# Reshaping a nanobody against a putative transcriptional regulator

A phenylalanine at the end of a helix supplies the only aromatic ring in this binding site, a mostly helical patch on a putative transcriptional regulator. The binder is a nanobody, which reaches the patch with its CDR2 and CDR3 loops. All structures and binding effects here come from computer prediction, not from experiments at the bench.

Target: MIIKTKIKEYRAKTNMKQEELAALVGVRRETIGHLENGKYNPSLKLAFDIAKVFNTTVDDMFQIIDD

Starting nanobody: EVQLVESGGGLVQAGGFLRLSCELRGSTVSGYAMAWFRQAPGKEREFVAGMGNITYYAEFVKGRFTISRDNAKSTVYLQMSSLKPEDTAIYFCARANLNILSLSRSYYAYWGRGTQVTVSS

Predicted complex (target, then binder):
Amino acid sequence: MIIKTKIKEYRAKTNMKQEELAALVGVRRETIGHLENGKYNPSLKLAFDIAKVFNTTVDDMFQIIDD
Amino acid sequence: EVQLVESGGGLVQAGGFLRLSCELRGSTVSGYAMAWFRQAPGKEREFVAGMGNITYYAEFVKGRFTISRDNAKSTVYLQMSSLKPEDTAIYFCARANLNILSLSRSYYAYWGRGTQVTVSS
């Protein structure tokens, strides 16, 4: 199971750096980096917080890829 | 043709308060992220507070500032309290093209000319 994210795409659309998103959701910048690189599965709360920042849904932001 | 006009700046003693206003002409405030930025001499313009799909305040405000809006008047406010000399800056109002809030100044499409806030010790 792999979780693909649209975090990079949404950050680009809003000209947002990783550290700025991290500040908005209350995590370290490195956590955002790990999420974007597929090295970290977010908690349910973090997933909802990120989706909320970008005015979208968890299932739009995070997609499970079969393997 | 979209114009943002800030007002309400001035000279105030440390510990005091001011209310900044930003009137949008040629645009509504509803449906767009709105933000206040500030720029002290020799420094880069930095995010202060914003509202859109979410509301967010920079850490340095620490509950001292409140952003609000009046959709009927197409106006955004920044209520500033417990002002410190470090708050001295030109304060700018900005409007994005989307209702998504961003901390990045380059995201914002329309800017006011700014209003000076000076806090004396």

Numbering runs sequentially along each chain, without an antibody scheme, and residues belong to the binder unless labelled as the target's. Each round modifies the current lead, the best design so far.

Round 1. I54Y in CDR2 comes with I100L and S106T in CDR3. I54 rests on target K52 and V53, I100 on target T14 and F54, and the S106 backbone hydrogen-bonds to target N15. Here the replacements lower predicted binding. No reliable pose emerges; reshaping both isoleucines may spoil their fit.

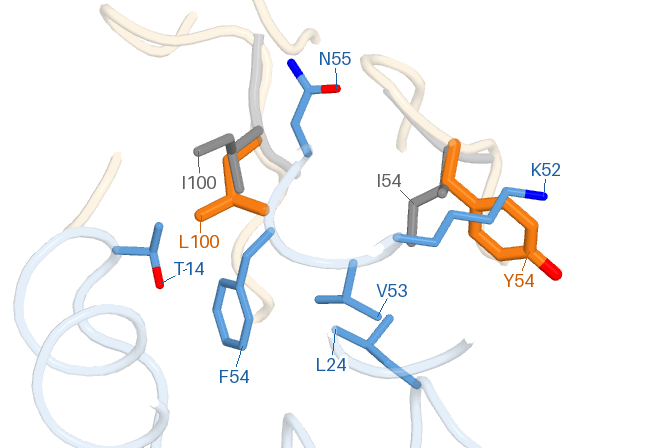
I100L and I54Y on the earlier pose near target T14, K52, V53 and F54, with old side chains gray, new ones orange and the target blue. The close-ups each come from a single predicted structure, whose polar contacts are dashed; the text follows the consensus of the predictions, so the two can differ.

Round 2. Y56F removes a hydroxyl from the CDR2 ring lying against target A23 and L24. S102Q lengthens a CDR3 serine that hydrogen-bonds to the target's T14 backbone. The modelled binder badly underperforms the current lead. Its placement is uncertain, and the two effects cannot be separated.

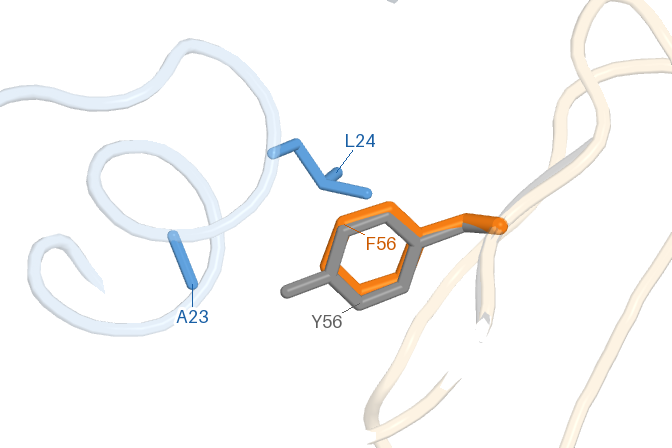
Y56F on the earlier pose, beside target A23 and L24.

Round 3. I100R and Y107G replace CDR3 residues that both lean on target T14, with I100 also reaching target F54. The call is that predicted binding is down. There is no dependable pose, but burying a charge and deleting a ring could each cost nonpolar contact.

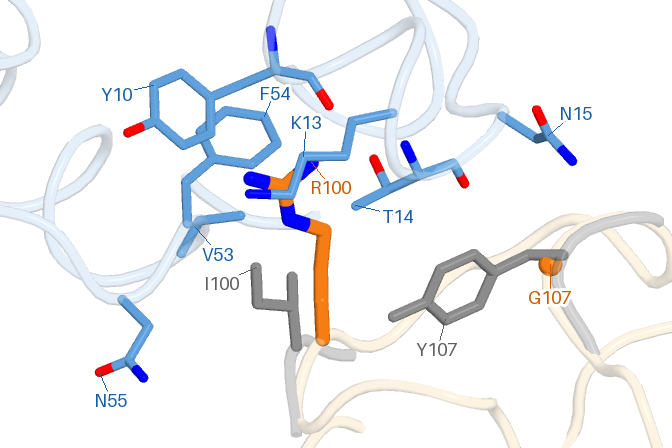
I100R and Y107G on the earlier pose, near target T14 and F54.

Round 4. N53L and S102D replace two hydrogen-bonding residues: N53 in CDR2 engages the backbone of target K52 and V53, and S102 that of target T14. This variant is predicted to bind far less avidly than the current lead. It finds no convincing position, perhaps because neither new side chain normally donates a hydrogen bond.

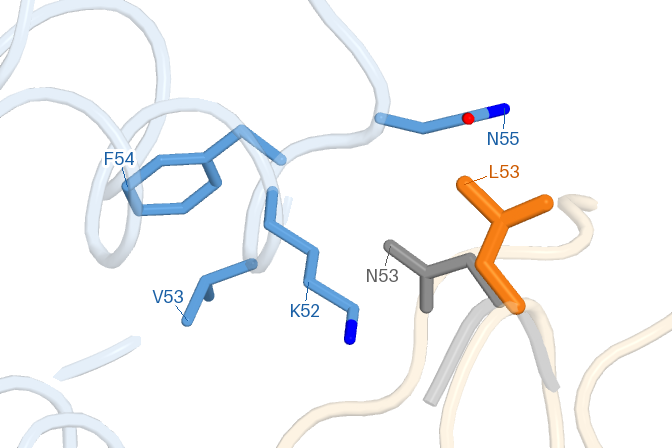
N53L on the earlier pose, facing target K52, V53 and N55.

Round 5. I54T shrinks the residue against target K52 and V53, while S104A and S106P alter CDR3 serines bonded to target N15. Here the trio weakens computed binding. The pose is unresolved, though alanine lacks serine's hydroxyl and proline lacks a backbone NH, so the bonds to target N15 may suffer.

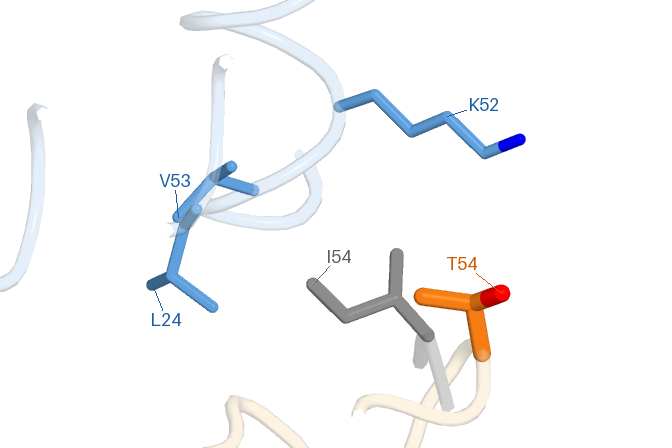
I54T on the earlier pose, near target L24, K52 and V53.

Round 6. S102L and S106R enlarge the serines that hydrogen-bond to target T14 and N15, respectively. In prediction, the binder falls far behind the current lead. Without a trustworthy pose, the loss of the S102 hydroxyl is only one possible cause.

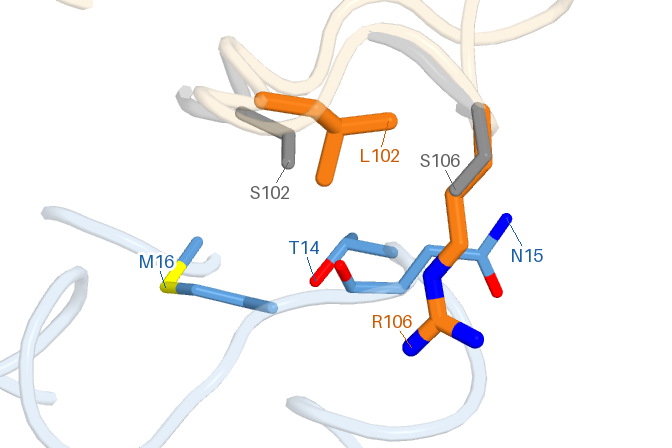
S106R and S102L on the earlier pose, near target T14, N15 and M16.

Round 7. L98F changes a CDR3 leucine touching target K13, and S104R a serine bonded to the target's N15 backbone. The call is that computed binding is sharply down. The binder has no settled position; the extra bulk may crowd this edge of the site.

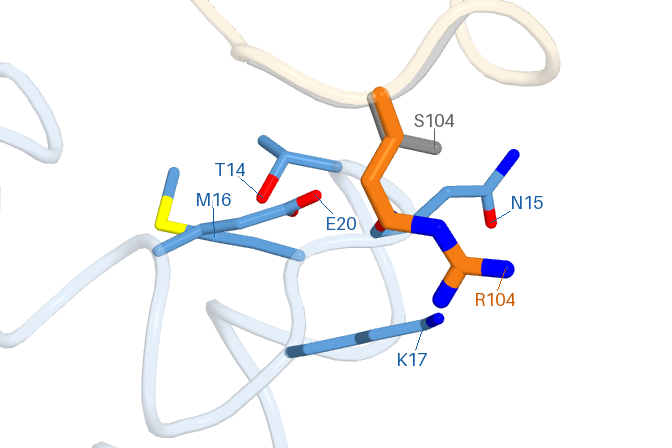
S104R on the earlier pose, near target N15, K17 and E20.

Round 8. L101P replaces a CDR3 leucine that grazes target M16, and S102R the serine bonded to target T14. This variant is predicted to bind more avidly, and becomes the current lead. R102 hydrogen-bonds to the backbone of target T14 and N15, lies along target M16 and forms a salt bridge with target E20. The L103 backbone also bonds to that glutamate, and Y107 takes over from S104 at the target's N15 backbone. Arginine plausibly offers a mix of reach, donors and positive charge that glutamine, aspartate and leucine lack, although proline may contribute by stiffening the loop.

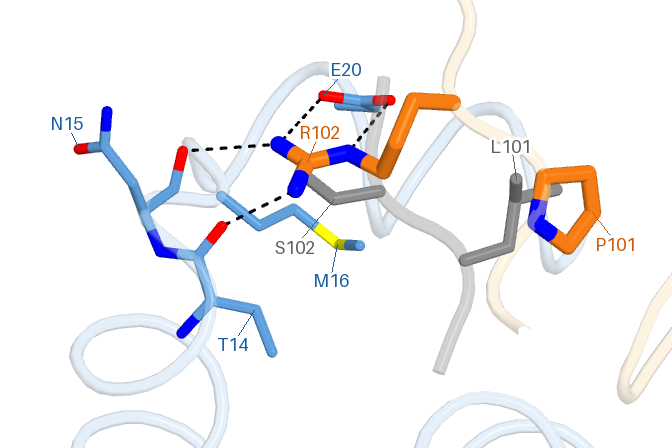
S102R and L101P beside target T14, N15, M16 and E20.

Round 9. Y56W enlarges the ring on target A23 and L24, and I100V shortens the side chain on target T14 and F54. Here the pair greatly lowers predicted binding. No firm pose results; one spot may be overfilled or the other underfilled.

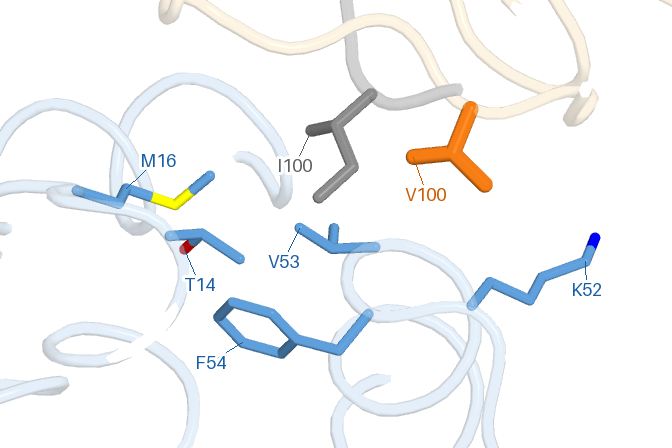
I100V near target T14, V53 and F54.

Round 10. V29L in CDR1 and A109S in CDR3 change residues with no lasting target contact. The modelled binder outperforms the current lead, so both are kept. Neither new residue engages the target, and the contacts do not explain the gain.

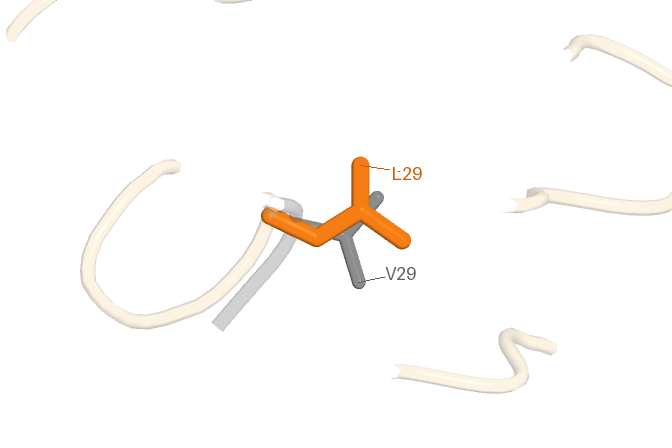
V29L, with no target residue close enough to show.

Round 11. N53S shortens the residue bonded to the target's V53 backbone, L98N replaces a leucine brushing target T14, and R102K swaps the salt-bridge partner of target E20. Computed binding is steeply down. The pose is unreliable. Lysine keeps the charge but has fewer donor groups than arginine, which may matter, though its companions could equally be responsible.

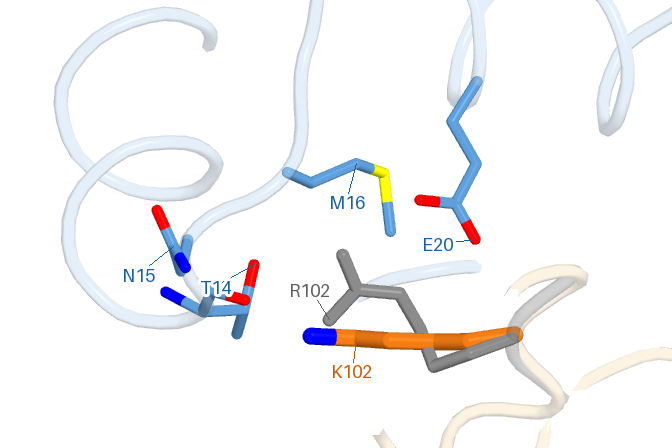
R102K on the earlier pose, near target T14, N15, M16 and E20.

Round 12. I54F and L103R replace residues that share target L24. I54 also meets target K52 and V53, and L103 meets target E20. This variant is expected to bind much less avidly than the current lead. With no clear pose, a reasonable guess is that a rigid ring or a charge disrupts this aliphatic cluster.

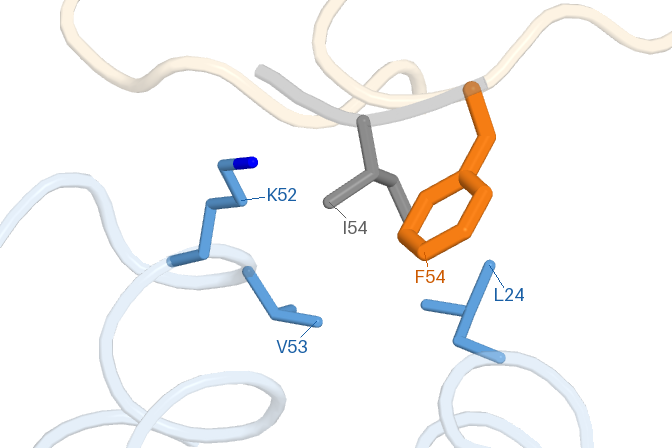
I54F near target L24, K52 and V53.

Round 13. Y56F trims the tyrosine on target A23 and L24, while L103Y puts a ring in place of the leucine on target E20 and L24. Here the replacements cut predicted binding severely. The binder cannot be placed with confidence, and tyrosine may be too bulky at 103.

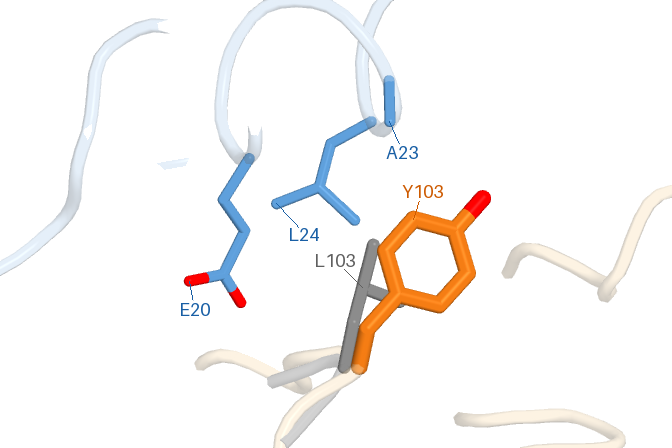
L103Y on the earlier pose, near target E20, A23 and L24.

Round 14. I54R and Y56T replace the CDR2 residues covering target L24, and L98W enlarges the leucine skimming target T14. The modelled binder performs far below the current lead. No credible pose appears, possibly because target L24 loses much of its nonpolar cover.

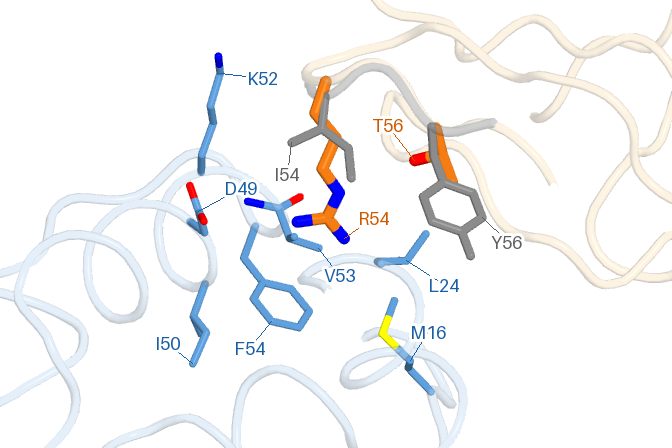
I54R and Y56T on the earlier pose, near target L24, K52 and V53.

Round 15. Y56F again alters the ring on target A23 and L24, now with N97D at a CDR3 position lacking steady contact. The call is that predicted binding is up, and both replacements carry forward. F56 keeps the same neighbors, D97 stays clear of the target, and L98 settles against target T14. The hydroxyl seems dispensable, which casts suspicion on S102Q and L103Y in rounds 2 and 13, but the source of this gain is unclear.

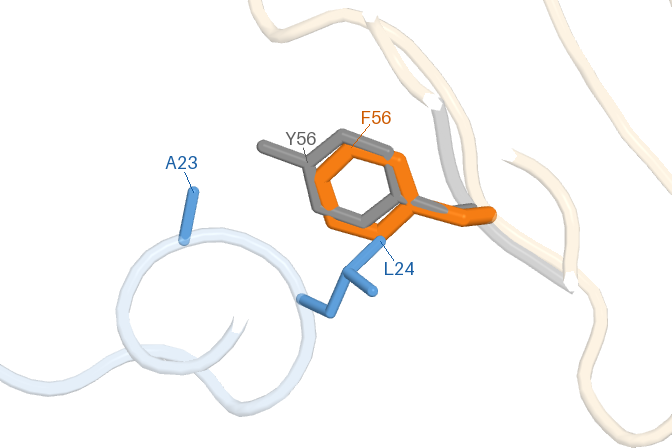
Y56F against target A23 and L24.

Round 16. N53Q lengthens the residue bonded to the target's V53 backbone, and Y107L replaces a tyrosine now hydrogen-bonded to target N15. This variant is expected to bind far less avidly than the current lead. Q53 bonds to target N55 instead, L107 only grazes target E20, and I100 leaves target F54. These lost contacts probably outweigh the new bond.

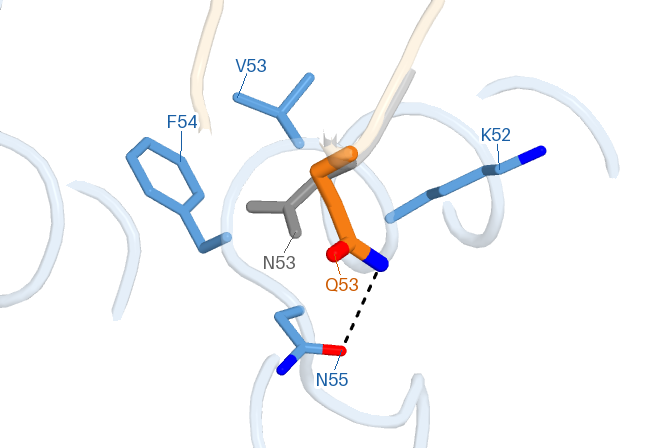
N53Q near target K52, V53 and N55.

Round 17. G31S in CDR1 joins A96S and N99I in CDR3, all at positions without steady target contact. Here the set greatly reduces predicted binding. I99 reaches target N55, and N53 leaves that residue while gaining a bond to the target's K52 backbone. L98 loses target T14 and I100 loses target F54, suggesting that CDR3 has shifted.

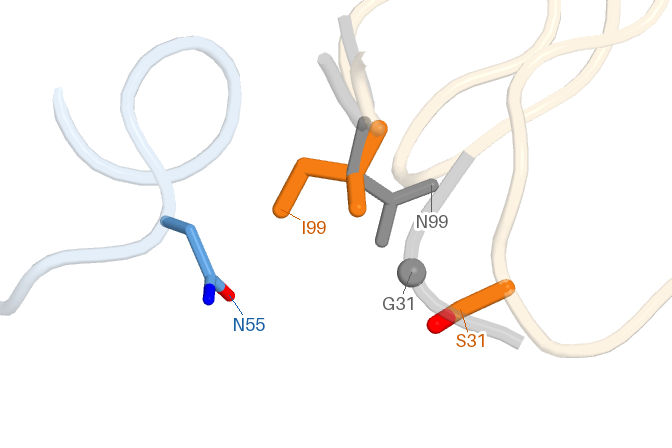
N99I and G31S, with target N55.

Round 18. G52A in CDR2 and N99I change residues with no persistent contact, while L98T replaces the leucine on target T14. The modelled binder outperforms the current lead and takes its place. T98 sits off the target, I99 again meets target N55, and this time I100 keeps target F54. N53 trades its bond at target V53 for bonds to the target's K52 backbone and N55. N99I is evidently tolerated, so the serines may explain round 17, but no single replacement can claim this gain.

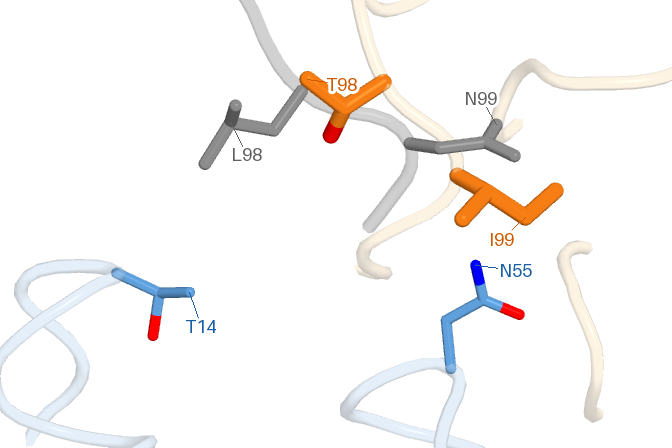
L98T and N99I near target T14 and N55.

The best design overall combines rounds 8, 10, 15 and 18. It has a confidently modelled interface and is predicted to bind far better than the start.

Final nanobody: EVQLVESGGGLVQAGGFLRLSCELRGSTLSGYAMAWFRQAPGKEREFVAGMANITFYAEFVKGRFTISRDNAKSTVYLQMSSLKPEDTAIYFCARADTIIPRLSRSYYSYWGRGTQVTVSS

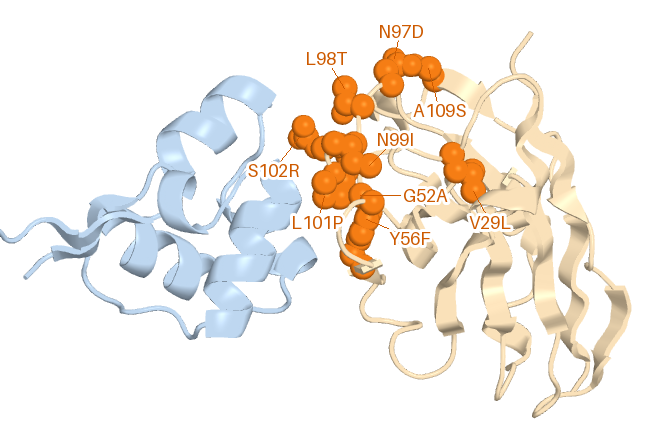
The final complex, with the target pale blue, the binder pale orange and changed side chains as orange spheres.

The predictions favor an arginine at 102, pairing with target E20 and bonding to the backbone of target T14 and N15. Beside it they favor a nonpolar cover for target L24: aliphatic I54 and L103, a phenyl ring at 56, and P101, which also touches target V53. Isoleucine suits position 100, against target T14 and F54. At the other edge, N53 supplies a short amide for the target's K52 backbone and N55, with I99 alongside.

The predictions discourage aromatic or charged replacements at 54 and 103, resizing N53, replacing I100 and loosening its hold on target F54. Every round combines replacements, so these warnings apply most firmly to the combinations tried.